# Mutating a nanobody against a bacterial DUF5675 domain-containing protein

Target sequence: MNFIRVIIARRYEIHQTPGSLYVFDHDRAIANVKTLELPWLNNIRRESCIPPGTYDCERFDHPRMGQCWLLNDVPDRSEIMIHAGNFASGKKVDIEGCIMPGLRFIDINLDGNLDVADSVKAMNILRAILPDKFKLTIL

Starting nanobody, numbered sequentially: QVQLQESGGGLVQPGGSLRLSCAASGSTFSMEANGWYRQAPGKQRELVAAIFSDGAPFYADSVKGRFTISRDNAKNTVYLQMNSLKPEDTAVYYCTALVRGPRVGYWGQGTQVTVSS

Modelled complex:
Amino acid sequence: MNFIRVIIARRYEIHQTPGSLYVFDHDRAIANVKTLELPWLNNIRRESCIPPGTYDCERFDHPRMGQCWLLNDVPDRSEIMIHAGNFASGKKVDIEGCIMPGLRFIDINLDGNLDVADSVKAMNILRAILPDKFKLTIL
Amino acid sequence: QVQLQESGGGLVQPGGSLRLSCAASGSTFSMEANGWYRQAPGKQRELVAAIFSDGAPFYADSVKGRFTISRDNAKNTVYLQMNSLKPEDTAVYYCTALVRGPRVGYWGQGTQVTVSS
């Protein structure tokens, strides 16, 4: 039985959606990382973050990015993953609706929007503690 | 749709207690999760506590041991018991609800909590 629960608490901004991801073992927090997603634009493919709600996540070994987690049954979307990346707005966008973890927010490319830093390090933290399958609740 | 109304805010001295309530009205959708966020002046809105449909709670580190979230499903009401209040807890507190099925989040209008000596 899987007692891991993962929560993302979002902050909806005009051009991006930063957030905090918490990992709980039962009711005890065991990790916290930052997340960055696209802005909420009514679930428009390739432009919007995905709807809030609870998703089943499963391990996915991406040919280029390595171990990621695929979100199942996202309304009207496909291949929504938790994977490494830095940018969700401004001069550069690395994602088309995926969730990018990081350790801190910073304006890496000096475009006035927040980016996430240390995304690979954040992924490695998650890889060390998350099971192959877990539930993710996005608030 | 669903409407959320917070109540129970106010002015309180450090060390005091308040109980916030968040009443849901409108549609009778099942709640997947309920939460409380707060926003202090000049700060970003932050998650304070949440409770899931199975009754599991979680708390931000800054409020652990002092705040308790609970839900009365019969009344469609979520509570935040805030004990041992500190000036740092001064903020507008917003309740949120994530409704199962349509995957829609709702927010209340907020209630002011001021902790001042």

All structures and outcomes here are computed predictions, and none was measured in a laboratory.

## 1. E32N/R103Y

Q: The binder's E32, in CDR1, hydrogen-bonds to target T54, while its R103, in CDR3, rests against target P51 and Y55. What does E32N/R103Y do?

A: Predicted affinity falls sharply, so the starting design remains the parent sequence. No reliable complex emerges. Two charged contact residues change together, and either could be responsible.

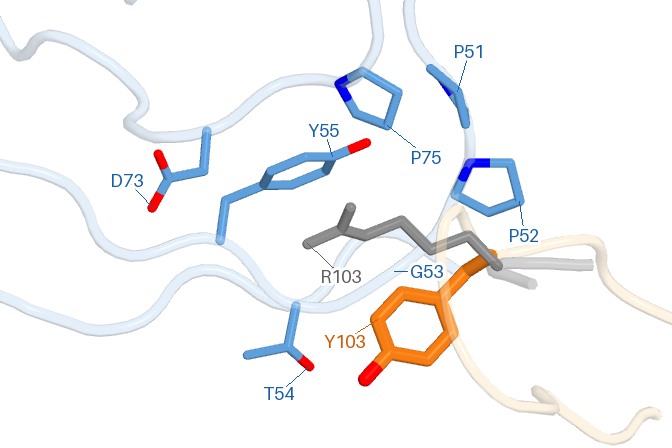
R103Y overlaid on the parent's pose near target P51 and Y55, with the old side chain gray, the new one orange and target residues blue. Dashes in these pictures mark polar contacts in a single prediction; the text counts only contacts that most of the models share.

## 2. A56E/F58L

Q: In CDR2, A56 grazes target R5, and F58 lies against target I7 and F24. How does A56E/F58L fare?

A: It is a much poorer predicted binder and is dropped. Its placement is uncertain. Glutamate could in principle pair with target R5, but crowding or the loss of the aromatic ring may outweigh that.

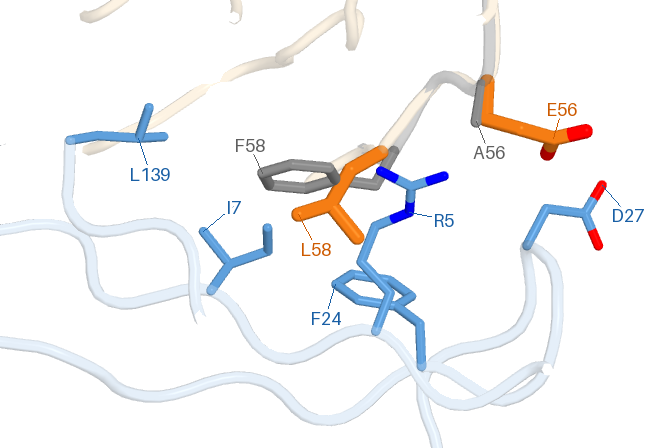
A56E/F58L overlaid on the parent's pose beside target R5, I7 and F24.

## 3. F52I/P57K

Q: Also in CDR2, F52 touches target R5, I7 and T137, and P57 brushes target D27. What follows from F52I/P57K?

A: Predicted affinity rises greatly, and this variant becomes the parent sequence. I52 keeps only target T137, and K57 still just brushes D27. Binder L47 trades target A9 for Y22, binder F58 and K64 gain target R5 and D27 respectively, and binder L98 loses target G53. A smaller residue at 52, or a backbone freed of proline, may let the binder settle differently.

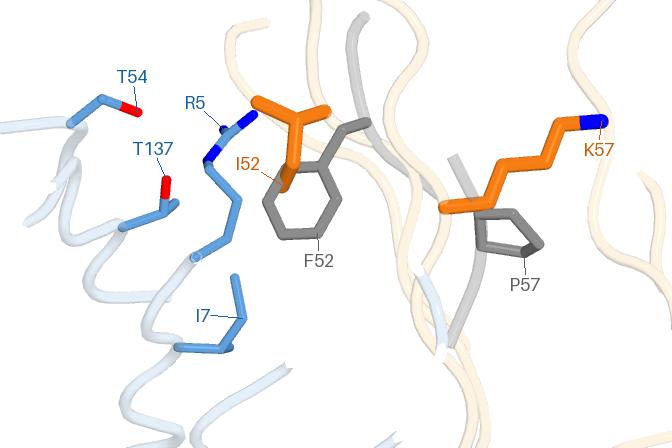
F52I/P57K with target R5, I7 and T137.

## 4. D54E/R103Y

Q: D54, in CDR2, forms a salt bridge with target R5. Binder R103 now contacts target P51, Y55 and P75, hydrogen-bonding to Y55 and the P52 backbone. What about D54E/R103Y?

A: The pair is computed to be highly unfavorable and is discarded. No dependable pose results. Glutamate keeps the charge, but its length might disturb the salt bridge, and tyrosine may not reproduce arginine's hydrogen bonds.

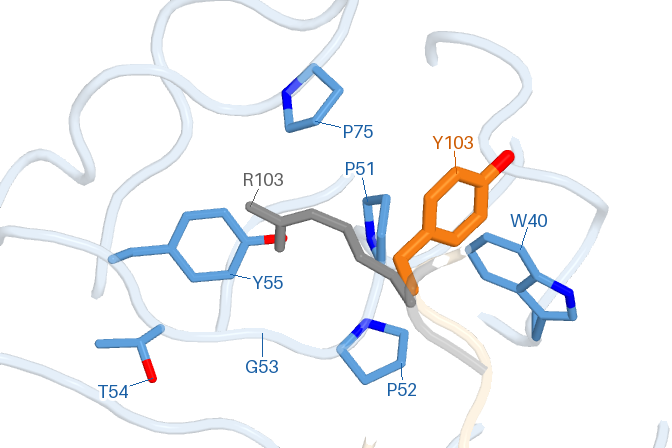
R103Y near target P51, P52 and Y55.

## 5. R103Y/G105L

Q: G105, in CDR3, has no stable target contact, while R103 sits among the target's prolines and Y55. What does R103Y/G105L bring?

A: It is predicted to be strongly deleterious, and the parent sequence stays. Y103 touches target P51, P52 and P75 but makes neither of arginine's hydrogen bonds, and L105 only skims target L139. Ring packing seems a poor substitute for those polar contacts.

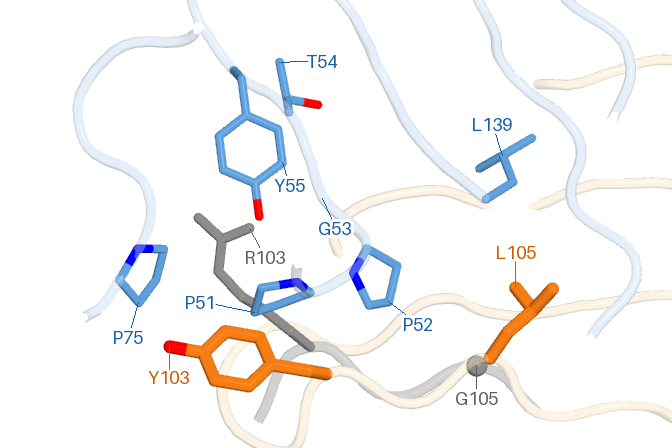
R103Y/G105L with target P52, Y55 and L139.

## 6. E32D/R103Y

Q: Binder E32 hydrogen-bonds to target T54, as R103 does to target P52 and Y55. How does E32D/R103Y, which shortens the acid, compare?

A: Predicted affinity falls steeply, and neither mutation is kept. The binder cannot be placed with confidence. The recurring R103Y is a suspect, so this says little about aspartate.

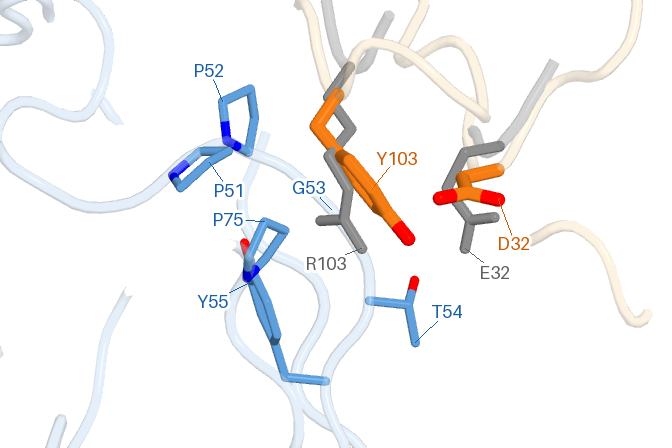
E32D/R103Y around target P52, T54 and Y55.

## 7. M31F/R103Y

Q: M31, in CDR1, makes no lasting contact, unlike R103 at target P52 and Y55. What if both become aromatic, in M31F/R103Y?

A: The result is a far poorer predicted binder, which is set aside. F31 finds no steady partner either, and Y103 touches only target P51 and P52. The lost hydrogen bonds again offer the likeliest explanation.

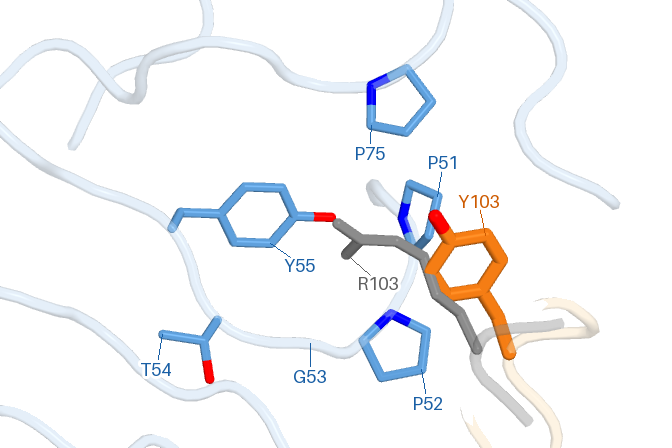
R103Y beside target P51, P52 and P75.

## 8. F29S/R103Y

Q: F29, in CDR1, also lacks a steady target contact. What happens when F29S/R103Y replaces it along with the arginine bonded to target Y55?

A: The change is computed to be very unfavorable, leaving the parent sequence in place. There is no trustworthy pose to inspect. Besides losing arginine, the variant may lose a ring that supports CDR1.

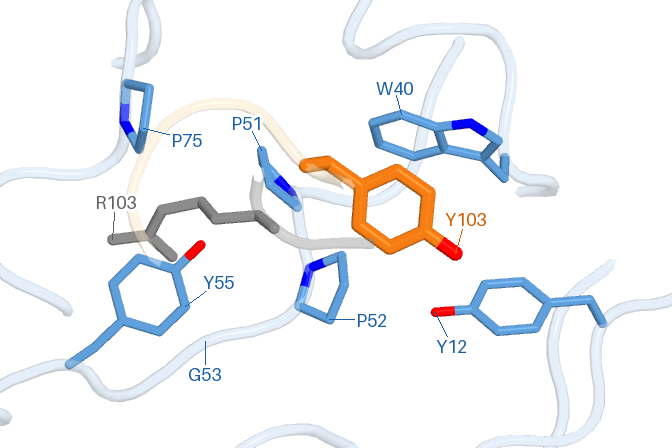
R103Y with target P51, Y55 and P75.

## 9. I52F/R103Y

Q: Binder I52 touches target T137, and R103 holds target P52 and Y55. What comes of I52F/R103Y, which restores the original phenylalanine?

A: Predicted affinity falls a long way, and the variant is rejected. No clear binding arrangement appears. Both mutations may contribute, since one undoes part of variant 3 and the other removes a versatile hydrogen-bond donor.

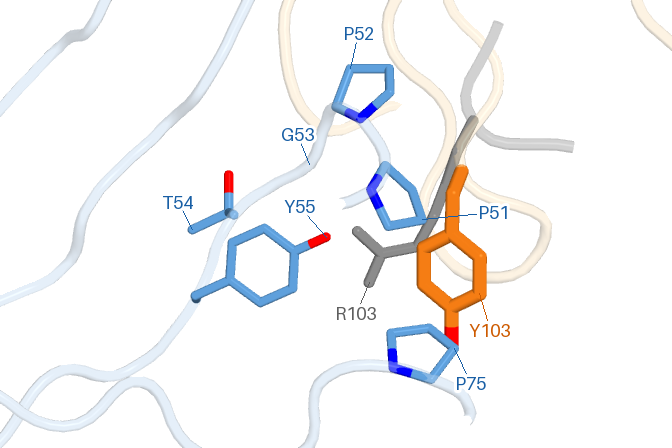
R103Y alongside target P52, G53 and Y55.

## 10. I52F/R103E

Q: I52F/R103E changes the same binder residues, at target T137 and around Y55, but reverses the charge at 103. What is the effect?

A: It is predicted to be severely deleterious and is not carried forward. The pose is unresolved. A carboxylate cannot donate a hydrogen bond to a backbone carbonyl, which may matter here, though F52 could share the blame.

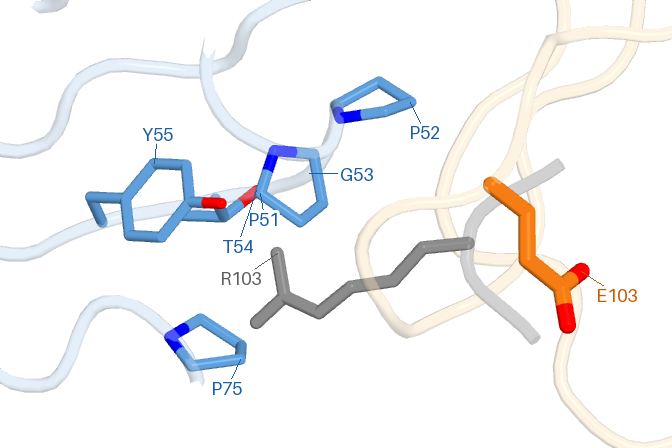
R103E overlaid on the parent's pose near target P52 and Y55.

## 11. A33V/A50V

Q: A33 in CDR1 and A50 in CDR2 both lightly touch target L139. What does enlarging them with A33V/A50V do?

A: This is computed to be unfavorable, so both alanines stay. V33 packs against target L139, V50 still only grazes it, and binder E32 adds a hydrogen bond to the target T54 backbone. These contacts do not explain the decline.

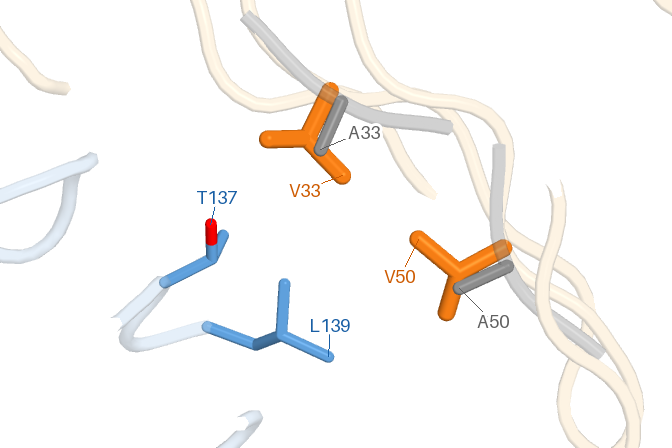
A33V/A50V with target T137 and L139.

## 12. K57F/F58V

Q: Binder K57 skims target D27, and F58 covers target R5, I7 and F24. How does K57F/F58V, which shifts the ring by one position, perform?

A: It is a poorer predicted binder, and the parent sequence stands. F57 scarcely reaches target H26 and D27, while V58 keeps I7 and F24 but loses R5. Other contacts shift, with binder L47 gaining a backbone hydrogen bond to target Y22 and binder R103 losing target P75. The ring probably serves better at 58.

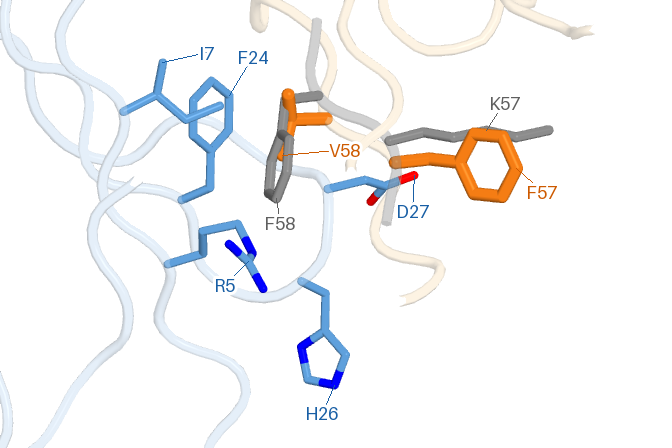
K57F/F58V near target I7, F24, H26 and D27.

## 13. E32D/L98F

Q: Binder E32 bonds to target T54, and L98, in CDR3, leans on target P52. What results from E32D/L98F?

A: Predicted affinity falls heavily, and the pair is dropped. No convincing complex forms. Phenylalanine may be too bulky here, although this variant cannot separate that from the shorter acid.

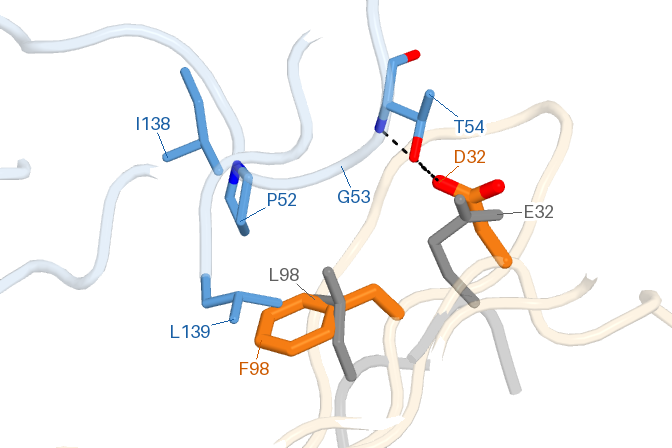
E32D/L98F with target P52, T54 and L139.

## 14. I52Q/L98W

Q: Binder I52 and L98 meet target T137 and P52 respectively. Where does I52Q/L98W lead?

A: It is computed to be strongly unfavorable and is not retained. The binder's position is again uncertain. Glutamine may be too polar for its site, or tryptophan too large.

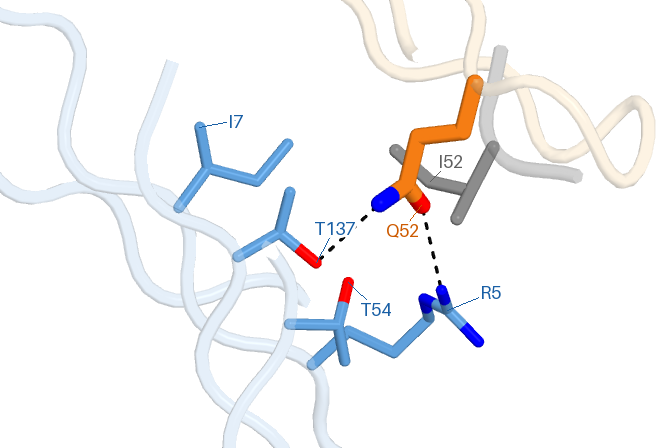
I52Q beside target R5, I7 and T137.

## 15. E32D/G105L

Q: Binder E32 hydrogen-bonds to target T54, and G105 has no regular partner. What does E32D/G105L do?

A: It is predicted to be beneficial and becomes the parent sequence. D32 bonds to both the side chain and backbone of target T54, and L105 packs against target L139. Binder Q44, L47 and I52 gain packing with target R11, A9 and I7 respectively, while binder Y37, F58 and K64 lose target A9, R5 and D27.

Added hydrophobic contact, better hydrogen bonding or both may explain the gain. Each mutation appeared earlier in much poorer variants, which suggests that their partners there, R103Y and L98F, caused the trouble.

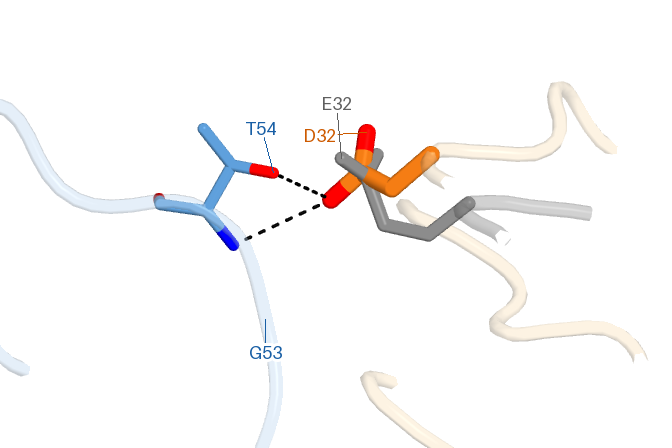
E32D with target G53 and T54.

## What this target wants

Variant 15 is the best design overall and a far better predicted binder than the start, carrying E32D/F52I/P57K/G105L.

Final sequence: QVQLQESGGGLVQPGGSLRLSCAASGSTFSMDANGWYRQAPGKQRELVAAIISDGAKFYADSVKGRFTISRDNAKNTVYLQMNSLKPEDTAVYYCTALVRGPRVLYWGQGTQVTVSS

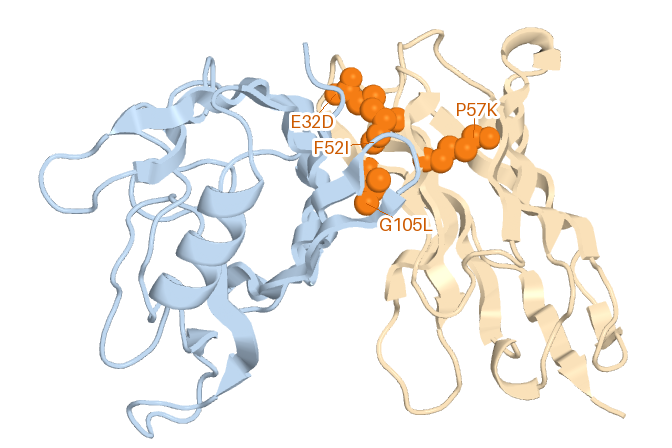
The final complex, with the target pale blue, the binder pale orange and the mutated side chains as orange spheres.

The predictions favor arginine at binder position 103, lying against target P51, P52 and P75 while hydrogen-bonding to Y55 and the P52 backbone. They also favor short acids at binder 32 and 54, facing target T54 and R5. Binder K57 adds a backbone hydrogen bond to target H26, and framework Q44 bonds to target R11.

For packing, the favored binder has medium-sized aliphatic residues: I52 against target I7 and T137, and L47, L98 and L105 around target L139. An aromatic ring suits binder 58, which ends up against target Y22 and F24.

The predictions argue against binders with tyrosine or glutamate at 103, aromatics at 98, smaller aliphatics at 58, phenylalanine or glutamine at 52, or valines at both 33 and 50. Because mutations always came in pairs, each single-position preference remains an inference.